Mutations in a minibinder against a CdiI immunity protein

The target is a CdiI immunity protein domain-containing protein from Streptomycetaceae.

Target sequence: MTPAYSSLTRALADALVDVAWFIDGADDEQMDPDDAVKALEGIGATLGRLSHDQRSELLGVLGAMAEAEGDAVRREFLSAFPGTSDFSMSDRLSREVQRQT

Starting binder sequence: SEEEERLKRAIREALIKLYAETGSKIPYPVLRREVLRVLGIPEEEPIPEETNRQIRKAAVVFKLIARKEPGLSLDETIDKALDEVFNQ

Backbone model:
Amino acid sequence: MTPAYSSLTRALADALVDVAWFIDGADDEQMDPDDAVKALEGIGATLGRLSHDQRSELLGVLGAMAEAEGDAVRREFLSAFPGTSDFSMSDRLSREVQRQT
Amino acid sequence: SEEEERLKRAIREALIKLYAETGSKIPYPVLRREVLRVLGIPEEEPIPEETNRQIRKAAVVFKLIARKEPGLSLDETIDKALDEVFNQ
């Protein structure tokens, strides 16, 4: 009997990482290199829109995934993956909070 | 430009180091992290979209060249990847 994921967030993060991992490693017969770059860019932009609390939750999930990962290369991918998300939205939210106070 | 040449050198340094550690299949996030470290930029800091795209393409293209032309030296593979990304 295989238990379900501990949370919906963990399950979605696992799926997202699997897709990003595939795109990163795809050759030109599987995916045009420029399309791969664009897809990875889109993932980063979407994740850049997370709130501070949402980002913290994702980082914790990705950290746990990295700790459980037995493959050294995939583990480094998981640990480096959060840095690829664009956090310009976080800067805007910080400015908005300061303005309201 | 001076900024472009600095970026090319950082990508070369990063690829040399990471290739020694893990071989040719260097994931884009790992390459980006190492390039930013070489440049002295915190990995969480936003960088220009064009710079991000160039690093992503370098990671993708380097892996393809290494796979399709396994007879090239590391320096030759890096040179071709940088040429492809920066149109030298």

Every structure and binding outcome here is a computed prediction, and nothing has been measured.

Is the L64→N variant predicted to bind less well than its parent, the starting design? No, it binds better. In the binder's third helix, L64 rests against target D27, D28 and P33. Asparagine stays beside both aspartates and hydrogen-bonds to the target's D28 backbone, so a polar side chain probably suits this acidic loop better. This variant becomes the parent.

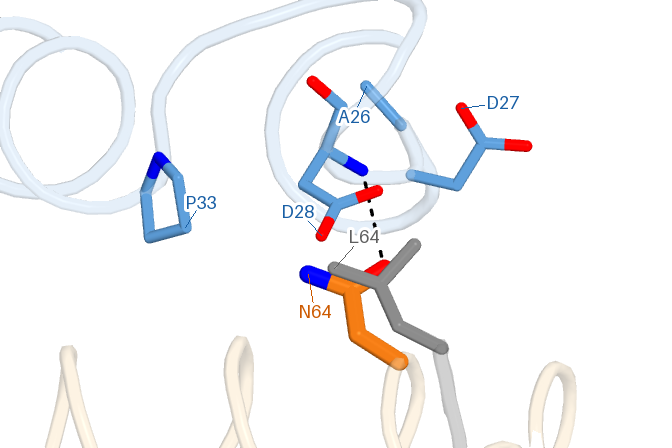
L64→N near target D27, D28 and P33, with the old side chain gray, the new one orange and target residues blue. Dashes in these pictures mark polar contacts in a single prediction; a bond that most other predictions lack is treated as absent in the text.

Is the variant with K25→R and Y28→A expected to bind more tightly than the parent? Yes, far more tightly. Binder loop residue K25 only grazes target V73, whereas arginine lies against target W21 and forms a salt bridge with D24. In the binder's second helix, alanine gives up the tyrosine's contact with target T84 but keeps the backbone hydrogen bond to D24. This comparison alone cannot divide the credit, and both mutations are carried forward.

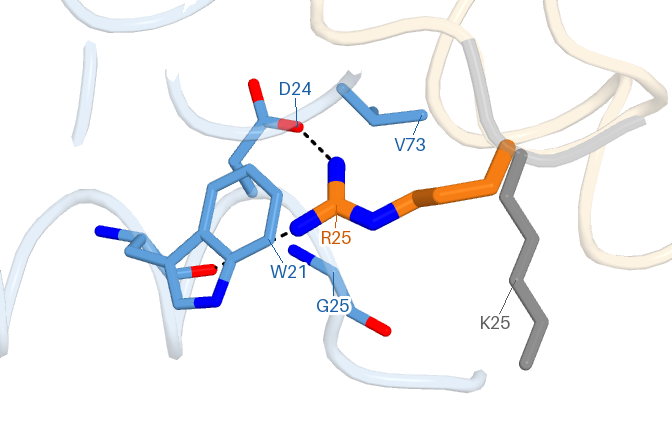
K25→R near target W21, D24 and V73.

Is it correct that P27→I is predicted to outperform the parent? No, it underperforms by a wide margin. Both side chains touch target V73 and F77, and binder R33 loses contact with target A80, which hardly explains so large a drop. Proline's rigid ring may shape the loop leading into the second helix.

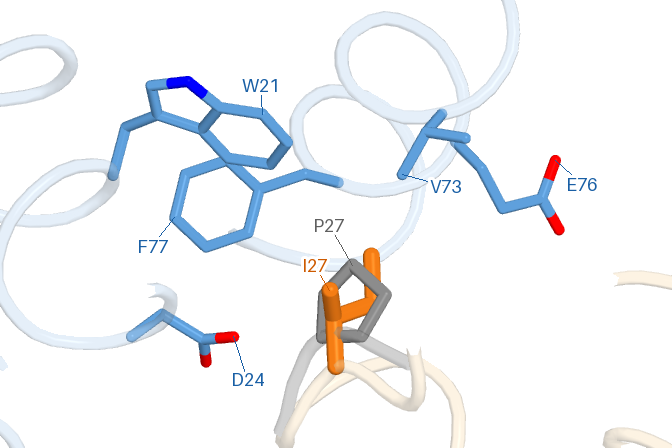
P27→I near target V73 and F77.

Is R25→I with R32→L a predicted improvement on the parent? No, a step backward. Isoleucine loses the contacts with target W21 and D24. Leucine, in the second helix, loses a hydrogen bond to the target's G83 backbone and a salt bridge with D86. Neither hydrophobic replacement finds a steady partner, and either could be responsible.

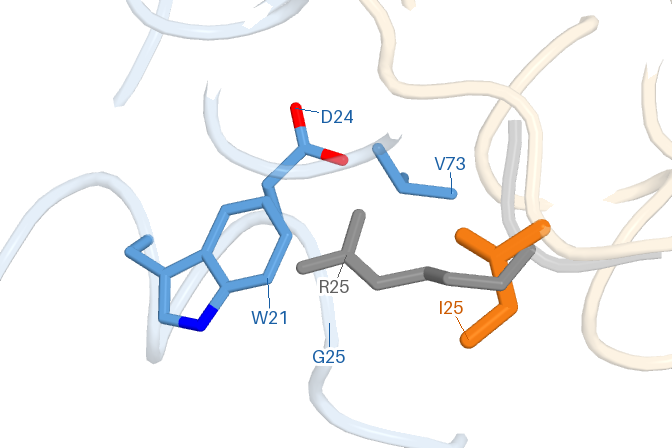
R25→I near target W21, D24 and V73.

Does R25→K bind less well than the parent in the model? No, about as well. Lysine lets go of target W21 and D24, while binder K63 picks up a salt bridge to D24. Since undoing the arginine costs so little, the earlier large gain appears to come mainly from Y28→A, perhaps because a small residue lets the helix settle closer. The parent keeps R25.

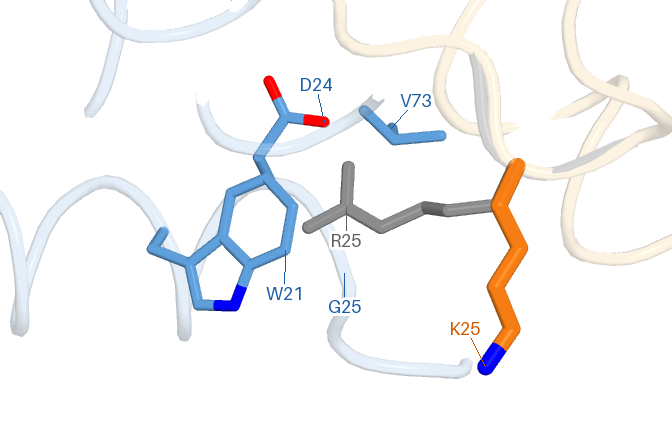
R25→K near target W21, D24 and V73.

Are E43→W and N64→R together expected to tighten binding? No, it is about as tight. Binder loop position 43 only skims the target with either residue. Arginine at 64 adds hydrogen bonds to the target backbone at A26 and M31 and a salt bridge with D28, but binder K63 loses its hold on target G25 and A26. These changes may offset each other, and neither mutation is kept.

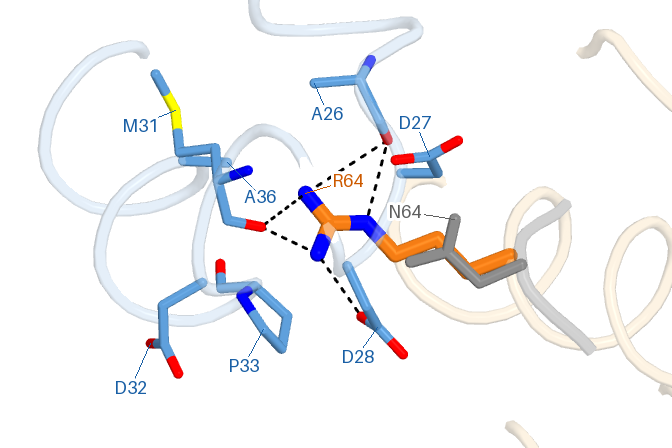
N64→R near target A26, D28 and M31.

Is it fair to say that R32→A with R53→Y outperforms the parent? No, predicted binding is on par. Alanine drops the bonds to target G83 and D86. In the third helix, tyrosine trades a salt bridge with target E41 for a backbone hydrogen bond, also bonding to target D34 and touching V37. Either the arginines are dispensable or the tyrosine compensates, and the parent stays.

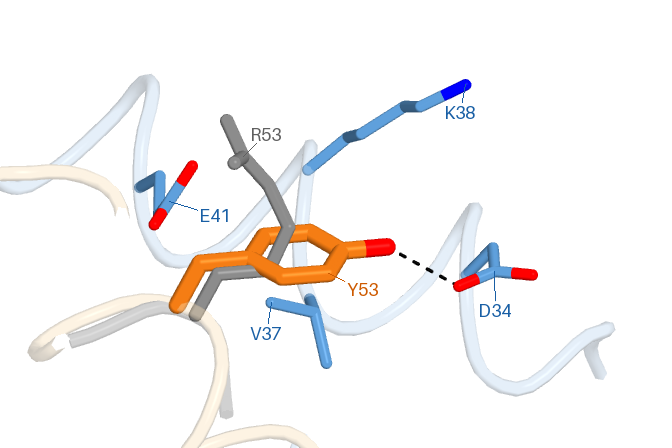
R53→Y near target D34, V37 and E41.

Do V60→W and K68→Y improve on the parent in the prediction? No, they set it back. In the third helix, V60 touches only target P33, while tryptophan spreads across target A26, D27, M31 and A36 too. Tyrosine replaces a salt bridge to target D28 with hydrogen bonds to D27 and E29, and binder K57 loses its bridge to target D34. The added bulk may not repay the lost charge pairs.

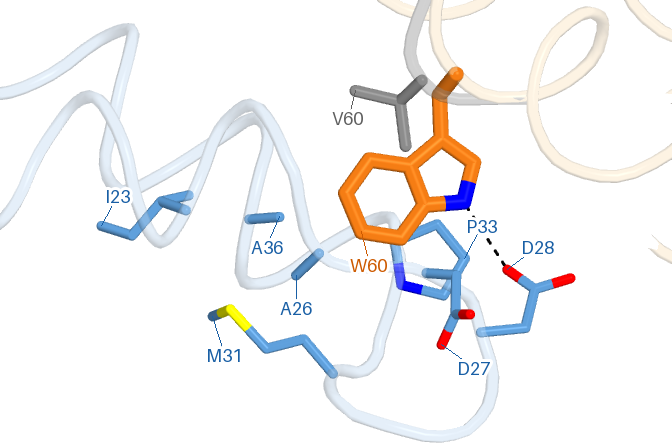
V60→W near target A26, D27, M31, P33 and A36.

Is the variant with P27→A and V30→D predicted to bind less well? Yes, far less well. In the parent, P27 meets target V73 and F77, and second-helix V30 meets target E76. The variant cannot be placed reliably on the target, so its contacts are unknown. A looser loop and repulsion from target E76 are both plausible causes.

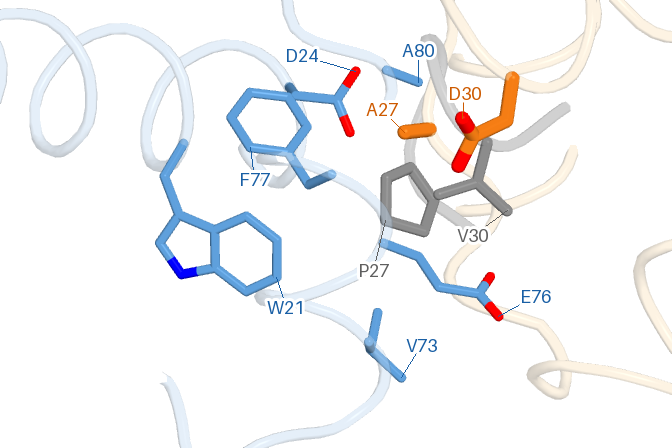
P27→A and V30→D near target V73, E76 and F77.

Does K68→R give tighter computed binding than the parent? No, about the same. Either side chain forms a salt bridge from the third helix to target D28, suggesting that the charge matters more than its shape. The binder keeps K68.

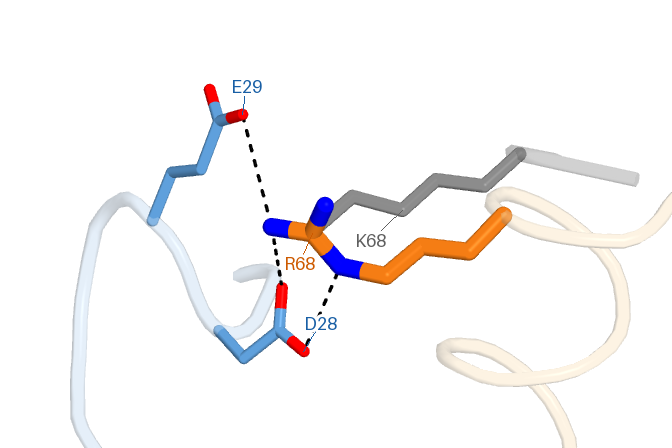
K68→R near target D28 and E29.

Is it correct that N64→E outperforms the parent in the model? No, it underperforms. Glutamate touches target D27 and D28 as asparagine does, and hydrogen-bonds to the D28 backbone. It also brings a negative charge close to that aspartate, and the repulsion probably outweighs the bond.

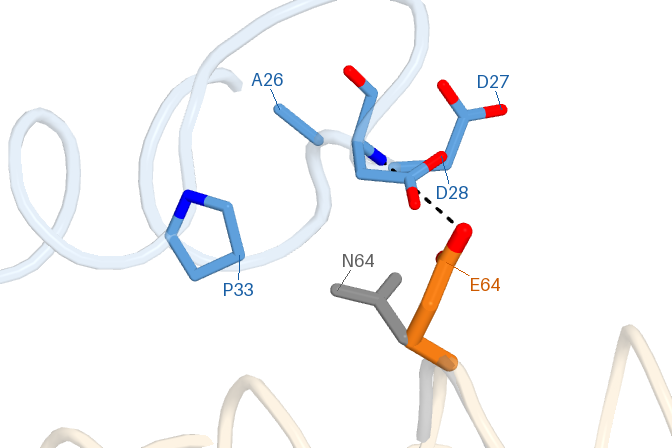
N64→E near target D27 and D28.

Is K57→Q with R67→P an expected improvement? No, it is roughly equal. Glutamine keeps the contact with target V37 but loses the salt bridge to D34, and proline loses the bridge to target D27. Both third-helix charge pairs therefore seem expendable here. Proline usually disrupts helices, and the contacts do not explain why it is tolerated. The parent is unchanged.

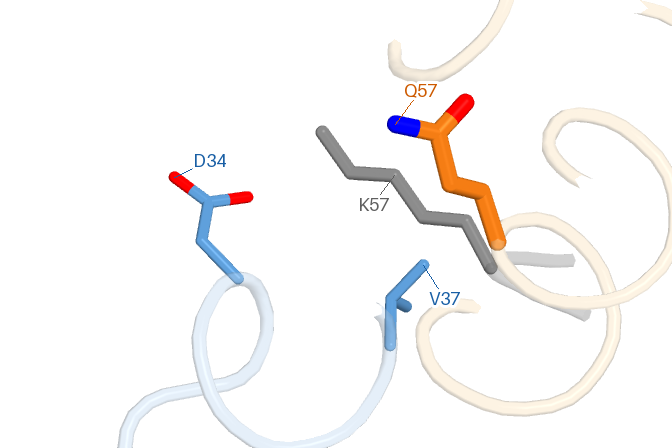
K57→Q near target D34 and V37.

Is the variant with R25→E and R56→M predicted to bind less well than the parent? No, it binds better. Glutamate gives up target W21 and D24, and binder K63 takes over the salt bridge to D24. In the third helix, methionine loses the arginine's contacts with target E41 and T84 but stays on V37 and L40. An uncharged, flexible side chain plausibly suits that hydrophobic patch, although no variant isolates its effect. Both mutations enter the parent.

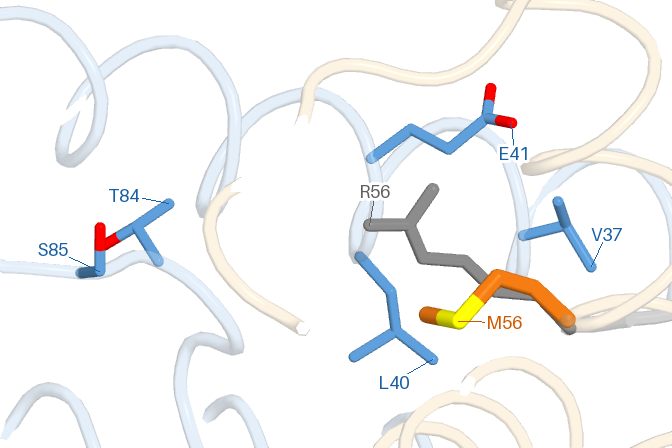
R56→M near target V37, L40, E41 and T84.

Do P27→S and V30→Q tighten the modelled binding? No, they weaken it. Serine still touches target F77 but no longer V73, and glutamine only brushes target E76, where valine sits snugly. Both mutations make a nonpolar contact polar, and either may contribute to the loss.

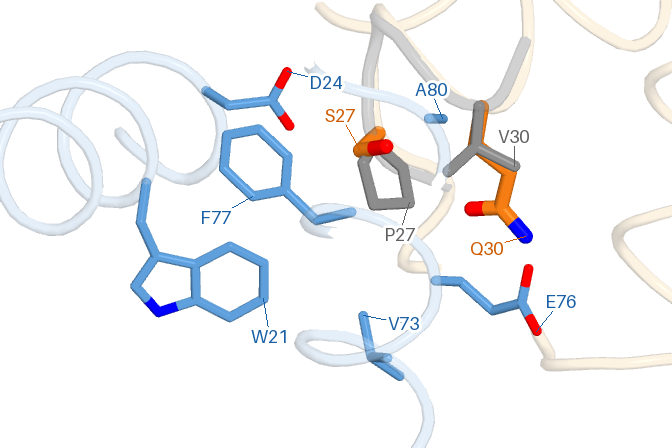
P27→S and V30→Q near target V73, E76 and F77.

Is it true that P27→I with N64→D is predicted to outperform the parent? No, it falls far short. Isoleucine reaches target W21 as well as V73 and F77. Aspartate keeps the hydrogen bond to the target's D28 backbone, but loses D27 and sets like charges side by side. The result agrees with the earlier losses from isoleucine at binder position 27 and an acid at 64.

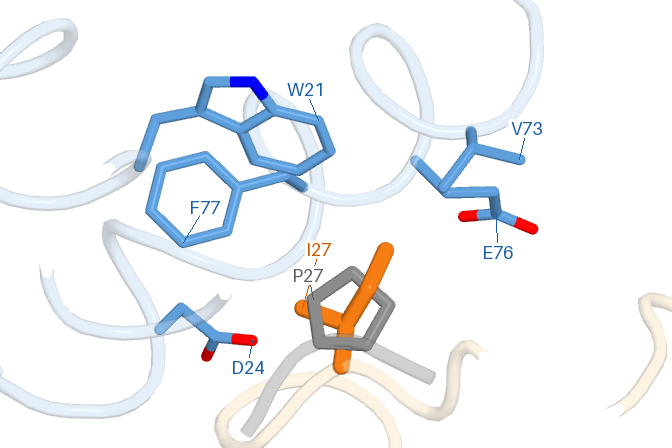
P27→I near target W21, V73 and F77.

Does P46→L improve the predicted binding? No, it is roughly equal. This binder loop proline has no lasting target contact, and leucine only grazes target D86. The position is probably too peripheral to matter much, and proline stays.

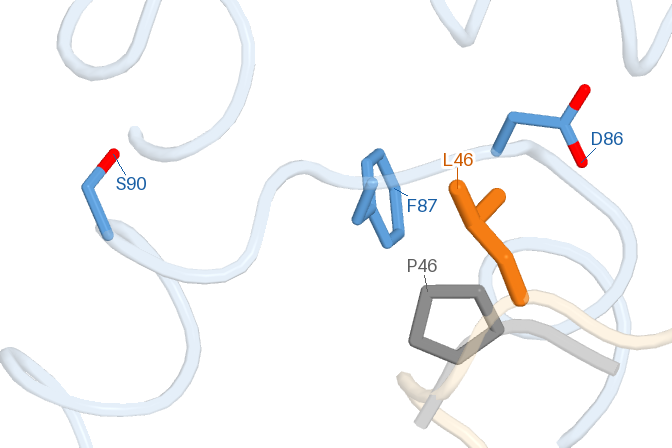
P46→L near target D86, F87 and S90.

Is E44→Q expected to bind less well than the parent? No, about as well. In the same binder loop, glutamate just brushes target S88, and glutamine finds no steady partner. There seems little to lose or gain, and the mutation is not kept.

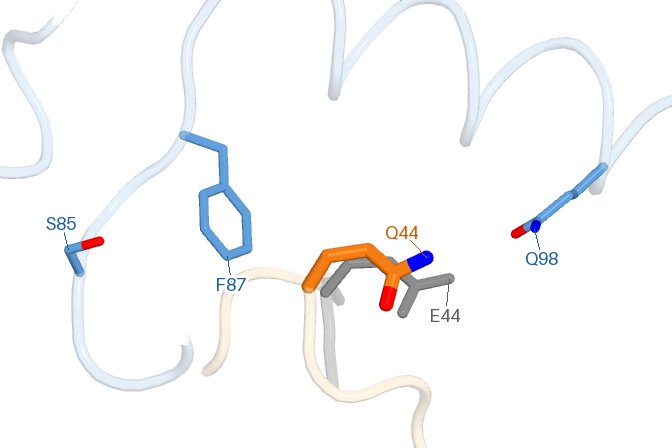
E44→Q near target S85, F87 and Q98.

Does the variant with E25→R and V30→Q bind more tightly in the model? No, less tightly. Arginine regains target W21 and the salt bridge to D24. Glutamine still touches target E76, but binder R33 loses its salt bridge to that residue. Both variants carrying V30→Q fare worse, which casts suspicion on it, although it is never tested alone.

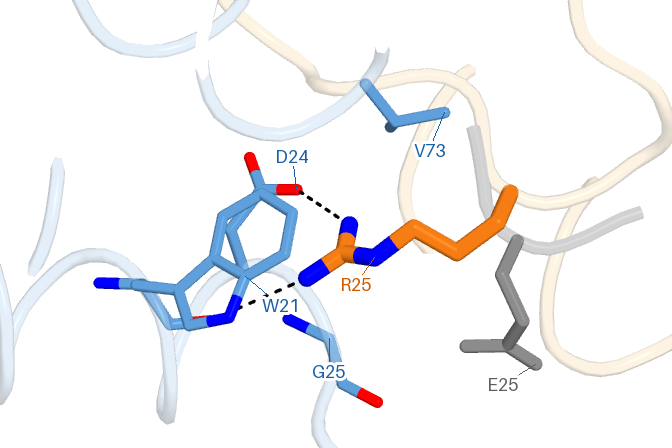
E25→R near target W21, D24 and V73.

Is it correct that E44→Q with K68→R outperforms the parent? No, predicted binding is on par. Glutamine exchanges a faint contact with target S88 for one with F87, and arginine preserves the salt bridge to target D28. The pair is as neutral as each mutation alone, so the parent stands.

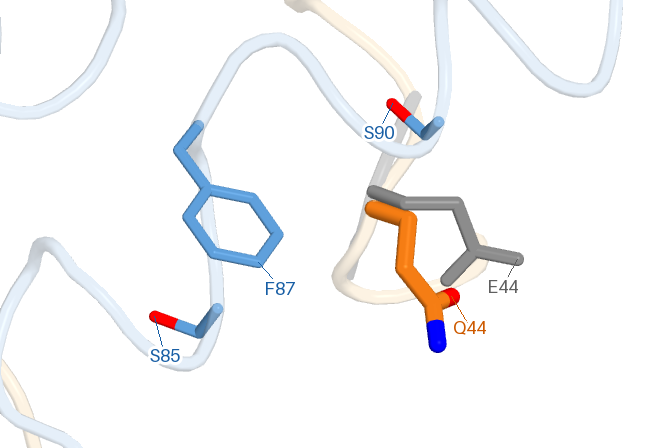
E44→Q near target S85, F87 and S90.

The best design overall carries K25→E, Y28→A, R56→M and L64→N. It is predicted to bind far better than the start, with a confidently modelled interface.

Final binder sequence: SEEEERLKRAIREALIKLYAETGSEIPAPVLRREVLRVLGIPEEEPIPEETNRQIMKAAVVFKNIARKEPGLSLDETIDKALDEVFNQ

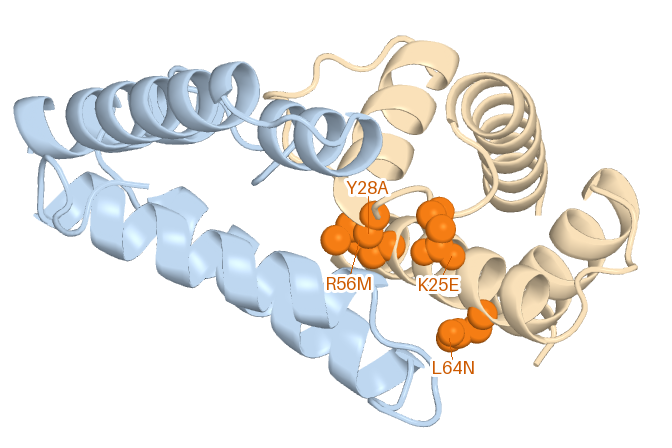
The final complex, with the target pale blue, the binder pale orange and side chains that differ from the start as orange spheres.

The predictions favor compact, nonpolar residues around the start of the binder's second helix. Binder P27 lies on target V73 and F77, binder P29 on target F77, A80 and F81, and binder V30 on target E76, which also pairs with binder R33. Positions 29 and 33 are never varied, so their roles rest on contacts alone. Alanine is strongly preferred to tyrosine at binder position 28, where the backbone supplies the bond to target D24.

Along the third helix, the favored design places methionine at 56 against target V37 and L40, and valine at 60 against target P33. It meets the target's acidic D24, D27 and D28 with lysine at 63, a neutral polar asparagine at 64, and lysine or arginine at 68.

The predictions argue against replacing binder P27 or putting an acid at 64 and, less certainly, against polar residues at 30 or paired aromatics at 60 and 68. The changes tried at binder loop positions 43, 44 and 46 offer little, and extra contacts alone do not ensure better predicted binding.